Interviewer: The target is the lysozyme inhibitor LprI N-terminal domain-containing protein from Microvirga, possibly just one domain of it.

Its sequence is: MLAAGCLVASLIVGPSVEADEFDPLTVFEEARALNDQWQVCAASVIRGRLQANQTAEQLAEQAFERCRARQDSLNRFLVKRVGSQSAGNVIALLLEKYQSGLIAAIAELRTRE

The starting minibinder is: QEEESEVEEILRVMRRNMRKTNFAELMEKVMEREIKEEVARGESSEKKLKKLLLLYLFLYFFP

Computed backbone of the complex, before any changes:
Amino acid sequence: MLAAGCLVASLIVGPSVEADEFDPLTVFEEARALNDQWQVCAASVIRGRLQANQTAEQLAEQAFERCRARQDSLNRFLVKRVGSQSAGNVIALLLEKYQSGLIAAIAELRTRE
Amino acid sequence: QEEESEVEEILRVMRRNMRKTNFAELMEKVMEREIKEEVARGESSEKKLKKLLLLYLFLYFFP
């Protein structure tokens, strides 16, 4: 019978990470990475196209359309943590913010170059 | 090398042009809706708090 041998090991158990548990620090760090990849993707689409014969709005819309895979990655992560409706609400707000920021960035950078 | 510098500059200007305050009213509506849905589903207060903290983080820390 093995009952006595297990009690000592439990006293030395360090912190553990459980995949299903809501840990704000782990969630924030993984979400930040996925969100950064989404933003970087959009900026990468604009690279070399700042002077293209398209409006800043058209370029930004194309960038985020091409980066839908990155948006979907963040969305899937959020769905697991907060549910599909909450994830969709957050994604819609982020997309609006990011498209607006990229439009402004393209317009500003065009005046410098 | 040069390509990475252009992407970094586009990203930097994009993040500077994002305005967190423009979403404050929208965030309040999203939070209110999430609270109503959690009450309807009967979710615990602890899970509700964690969910709201995540939404807050996304709306205020990711410009």
């Amino acid at each position: 019978m093995l009952a006595a041998g297990c009690l000592v090991a439990s006293l030395i158990v360090g912190p553990s990470v459980e995949a299903d548990e809501f840990d704000p620090l782990t969630v924030f760090e993984e979400a930040r990475a996925l969100n950064d990849q989404w933003q970087v993707c959009a900026a990468s689409v604009i690279r070399g196209r700042l002077q293209a014969n398209q409006t800043a709005e058209q370029l930004a819309e194309q960038a985020f359309e091409r980066c839908r895979a990155r948006q979907d990655s963040l969305n899937r992560f959020l769905v697991k943590r907060v549910g599909s409706q909450s994830a969709g609400n957050v994604i819609a707000l982020l997309l609006e913010k990011y498209q607006s920021g990229l439009i402004a960035a393209i317009a500003e950078l065009r005046t410098r170059e | 090398q040069e390509e990475e510098s252009e992407v970094e500059e586009i990203l930097r200007v994009m993040r500077r042009n994002m305005r967190k305050t423009n979403f404050a009213e929208l965030m309040e509506k999203v939070m209110e809706r999430e609270i109503k849905e959690e009450v309807a589903r009967g979710e615990s207060s602890e899970k509700k708090l964690k969910k709201l903290l995540l939404l807050y983080l996304f709306l205020y820390f990711f410009p």

Designer: All structures and outcomes here come from computation, not from experiment.

Interviewer: How does the variant with R to Q at binder position 15 fare against the starting design?

Designer: It is predicted to fare about equally, so the start remains the running best. R15, in the binder's first helix, forms a salt bridge with target D36 and a hydrogen bond with target Q39. Glutamine keeps only the hydrogen bond, suggesting the charge is dispensable here.

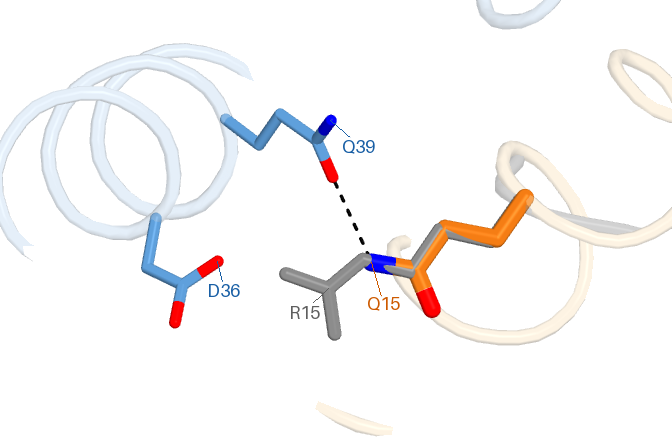
R to Q at position 15 beside target D36 and Q39, with the old side chain gray, the new one orange and target residues blue. The close-ups each come from a single predicted structure, whose polar contacts are dashed; the discussion ignores those that don't recur across predictions.

Interviewer: Does I to K at position 10 leave binding intact?

Designer: No, it is predicted to impair binding severely. I10, also in the first helix, rests against target A43, I46 and L109. With lysine, the binder cannot be placed reliably, probably because this hydrophobic patch cannot accommodate a charge.

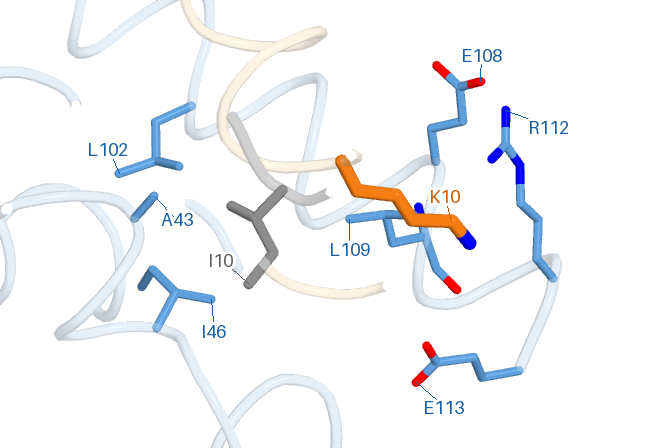
I to K at position 10, overlaid on the earlier pose, near target A43, I46 and L109.

Interviewer: Is binding enhanced by K to G at position 20 with F to L at position 23?

Designer: No, predicted binding is essentially unaltered. Position 20, late in the first helix, has no lasting target contact either way. In the following loop, F23 touches target K97 and leucine does not, a loss this variant tolerates.

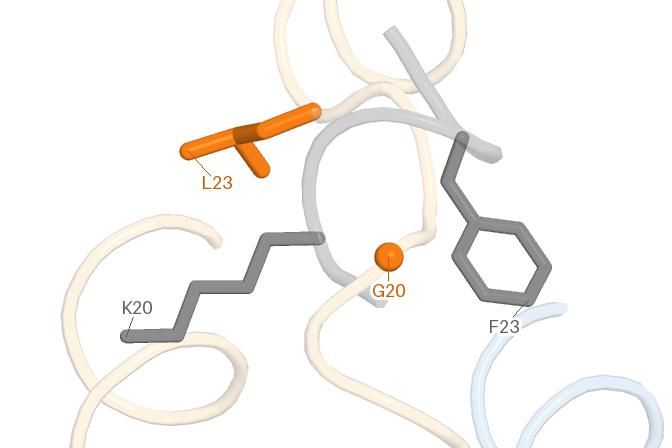
F to L at position 23 and K to G at position 20, with the old binder overlaid on the new pose.

Interviewer: How does the variant with E to D at position 3, K to N at position 20 and F to A at position 58 compare?

Designer: It fares about equally in the predictions. D3 keeps the salt bridge to target R47, and position 20 stays out of contact. In the third helix, F58 meets target A31 and L94, whereas alanine meets target F28. The ring seems inessential, though the other mutations could mask a cost.

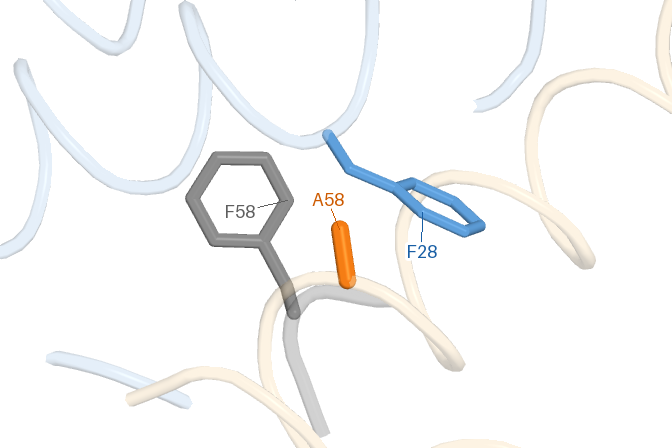
F to A at position 58 near target F28, with the old binder overlaid on the new pose.

Interviewer: Do M to W at position 14, M to N at position 18 and E to A at position 37 leave binding intact?

Designer: Yes, and they are predicted to improve it, giving a new running best. In the first helix, M14 lies against target Q39, Y98, G101 and L102. Tryptophan keeps those, reaches target A42 and F64, and hydrogen bonds to the Y98 backbone. N18 keeps methionine's contact with target K97 but loses Y98, and A37, in the second helix, gives up a faint touch on target Q85. Tryptophan filling a roomy pocket is a plausible cause, but no variant isolates it.

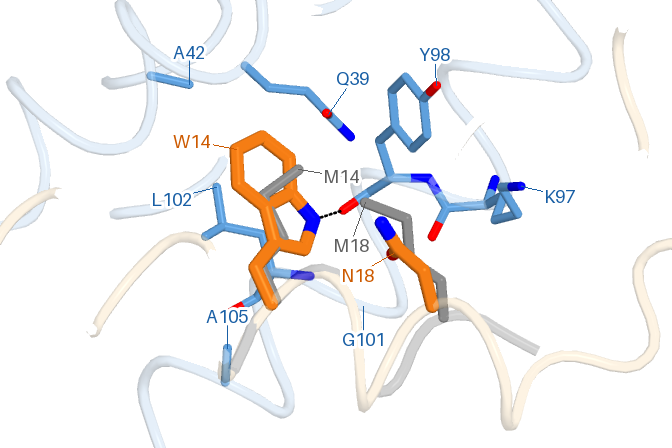
M to W at position 14 and M to N at position 18, among target Q39, A42, K97, Y98, G101 and L102.

Interviewer: Is binding enhanced by L to P at position 52?

Designer: No, predicted binding is diminished. L52 only grazes target V82 and S86. Proline loses even that, and the pose shifts. Lacking a backbone NH, it probably distorts the third helix.

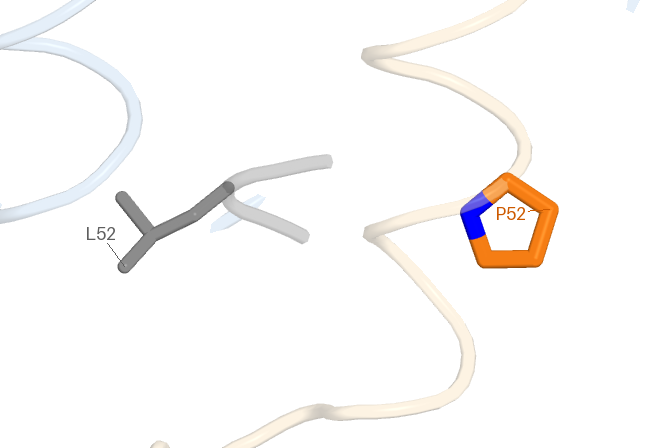
L to P at position 52, with the old binder overlaid on the new pose.

Interviewer: How does R to K at position 15 with K to V at position 51 fare against the running best?

Designer: It is predicted to fare worse. K15 loses the salt bridge to target D36 and the hydrogen bond to Q39. In the third helix, V51 trades target F22 for P24, V27 and V82, while binder L54 and L55 lose hydrophobic contacts. Either mutation could be responsible.

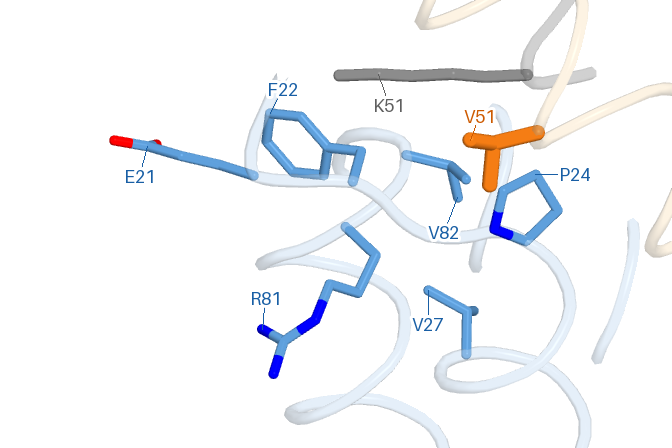
K to V at position 51 near target F22, P24, V27 and V82.

Interviewer: Do I to V at position 10 and F to L at position 23 leave binding intact?

Designer: No, they impair predicted binding. Valine still meets target A43, I46, R47 and L109, but being smaller may fill that patch less well. L23 loses target L93 and K97. That mutation was tolerated earlier, but in a different background, so I cannot assign blame.

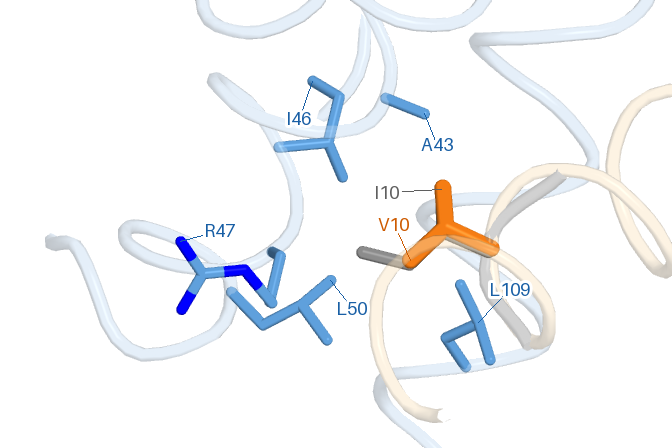
I to V at position 10 against target A43, I46, R47 and L109.

Interviewer: Is binding enhanced by N to I at position 17?

Designer: No, it is diminished in the model. N17, in the first helix, sits against target G101 and A104 and hydrogen bonds to E108. Isoleucine touches A104 and A105 but cannot make that bond. A compact polar side chain may suit this spot better.

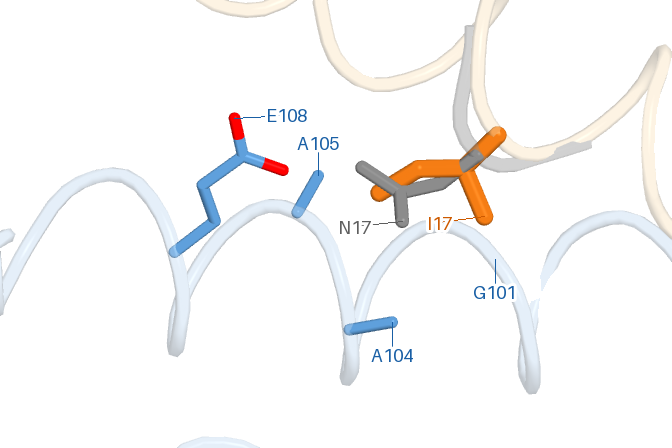
N to I at position 17 near target G101, A104, A105 and E108.

Interviewer: How does the variant with L to I at both positions 26 and 55 fare?

Designer: Worse, by prediction. In the second helix, I26 keeps target L93 but loses E96. In the third, L55 packs against target V82 and V90, which isoleucine merely brushes. Branching closer to the backbone may spoil the fit at either site.

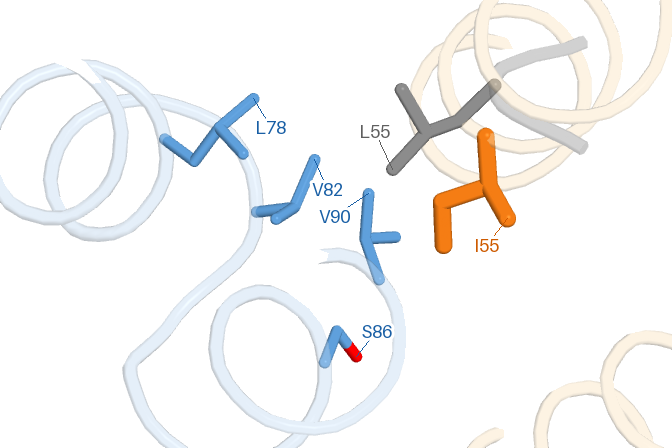
L to I at position 55 near target V82, S86 and V90.

Interviewer: Does N to H at position 17 leave binding intact?

Designer: No, it is expected to impair binding. Histidine keeps target G101, A104 and the hydrogen bond to E108, and adds A105, so its own contacts do not explain the drop. Elsewhere, binder F23 loses target L93 and K97. Keeping the hydrogen bond is apparently not enough.

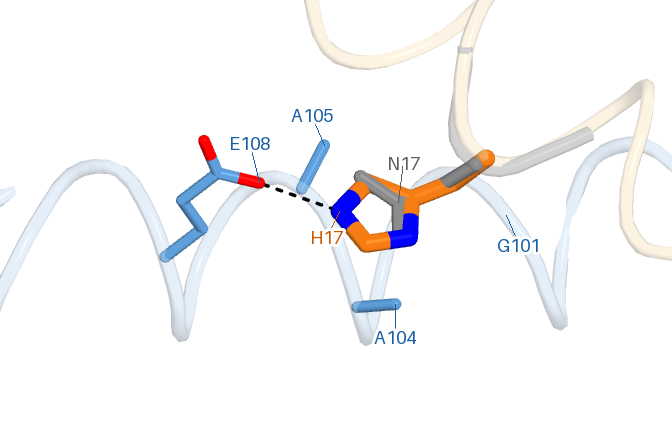
N to H at position 17 near target G101, A104, A105 and E108.

Interviewer: Is binding enhanced by E to D at position 6?

Designer: No, it is essentially unaltered in the prediction. The shorter side chain still touches target R47 but loses the salt bridge, so that pairing near the start of the first helix seems to add little.

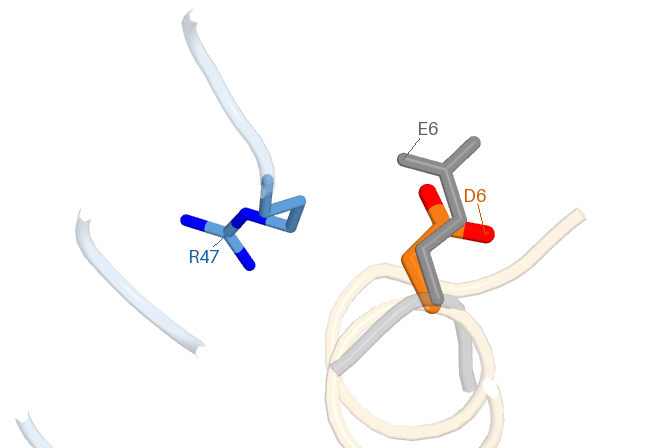
E to D at position 6 beside target R47.

Interviewer: How does F to M at position 58 fare against the running best?

Designer: It is predicted to fare better and becomes the running best. Here F58 lies against target P24, V27 and F28, while methionine reaches L78 and V90. With alanine tolerated earlier, I infer that the ring offers little and a flexible hydrophobic chain finds a better fit.

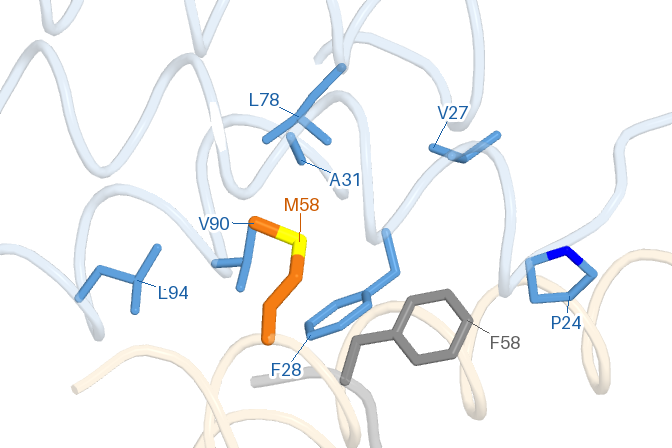
F to M at position 58 among target P24, V27, F28, L78 and V90.

Interviewer: Does L to K at position 26 leave binding intact?

Designer: Yes, and it improves predicted binding, so it carries forward. L26 touches target L93 and K97. Lysine keeps L93 and forms a salt bridge with target E96, while binder F23 gains L93, E96 and K97. Lysine probably suits this boundary by offering a hydrophobic stem and a charged tip.

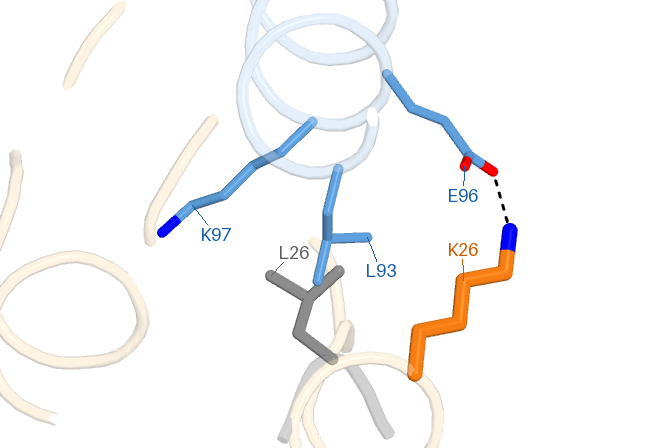
L to K at position 26 near target L93, E96 and K97.

Interviewer: Is binding enhanced by T to Q at position 21 with E to M at position 34?

Designer: Yes, predicted binding is enhanced, and both join the running best. In the loop, Q21 settles against target S100, which threonine hardly reaches. In the second helix, E34 hydrogen bonds to target S86 and N89, whereas methionine packs against both and V90. Closer packing may outweigh the lost bonds, but the two mutations cannot be credited separately.

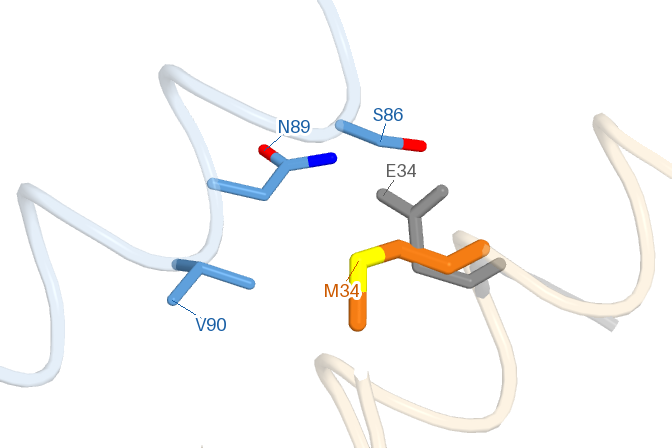
E to M at position 34 against target S86, N89 and V90.

Interviewer: How does N to I at position 17 fare together with L to Q at position 53?

Designer: About equally, according to the prediction, so neither is kept. I17 again loses the hydrogen bond to target E108, but now touches G101 alongside A104 and A105. In the third helix, Q53 keeps leucine's contact with target P24. The earlier penalty for isoleucine may depend on the background, or be offset by Q53.

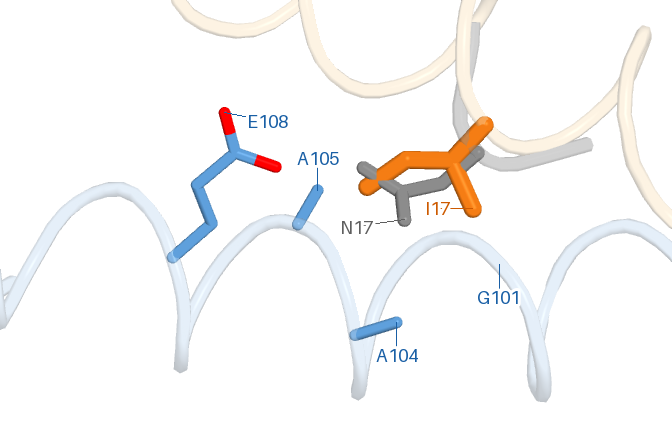
N to I at position 17 near target G101, A104, A105 and E108.

Interviewer: Does Y to L at position 60 leave binding intact?

Designer: Yes, predicted binding is essentially untouched, and the running best stays. Neither side chain, late in the third helix, has a lasting target contact, which probably explains the indifference.

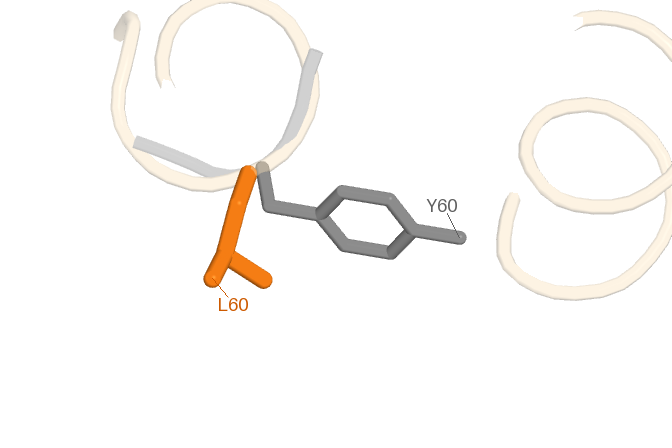
Y to L at position 60, with no target residue close enough to draw.

Interviewer: Is binding enhanced by Q to E at position 21, K to L at position 51 and L to M at position 55?

Designer: No, it is predicted to be greatly diminished. E21 hydrogen bonds to target S100, L51 keeps target V82 but loses F22, and M55 keeps target S86 while trading V82 for V90. Binder K26 also loses target L93. These modest changes do not explain so large a drop or single out a mutation.

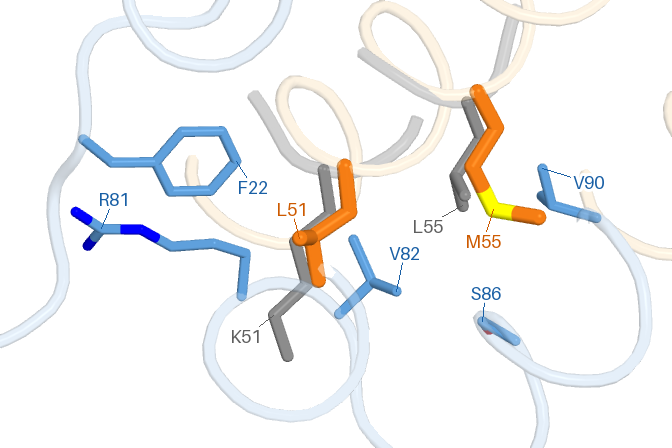
L to M at position 55 and K to L at position 51, near target F22, V82, S86 and V90.

Interviewer: Which design is best overall?

Designer: The one carrying W14, N18, Q21, K26, M34, A37 and M58. It is predicted to bind far better than the start, with a confidently modelled interface.

Its sequence is: QEEESEVEEILRVWRRNNRKQNFAEKMEKVMERMIKAEVARGESSEKKLKKLLLLYLMLYFFP

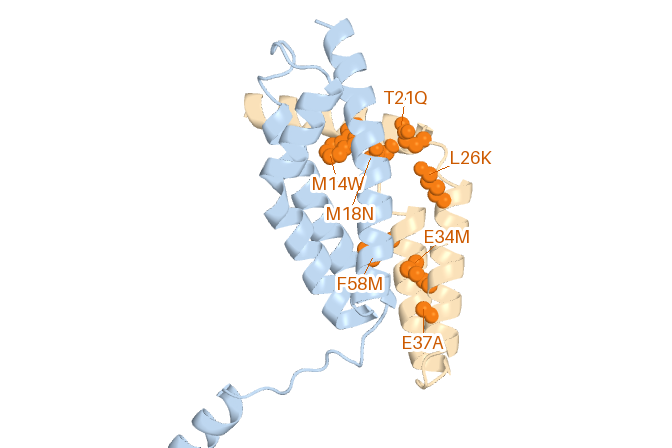
The final complex, with the target pale blue, the binder pale orange and side chains that differ from the start as orange spheres.

Interviewer: What does this target want from a binder?

Designer: The predictions favor hydrophobic anchors on the first helix: isoleucine at position 10 against target A43, I46 and L109, and tryptophan at 14 between target F64, Y98 and L102, although tryptophan appears only alongside other mutations. Asparagine at 17, facing target E108, is the safest choice tried.

On the other helices, they favor lysine at 26, spanning target L93 and E96, and flexible methionine at 58, reaching target L78 and V90. Methionine at 34 with glutamine at 21 helps as a pair. Binder L54 and F62 add hydrophobic cover around target F28. The salt bridges from positions 6 and 15 look individually dispensable, and positions 20 and 60 seem tolerant.

The predictions argue against a charge at 10, proline at 52 and histidine at 17. They also urge caution with K51 and L55, since every variant altering either fares worse, though always with other mutations present.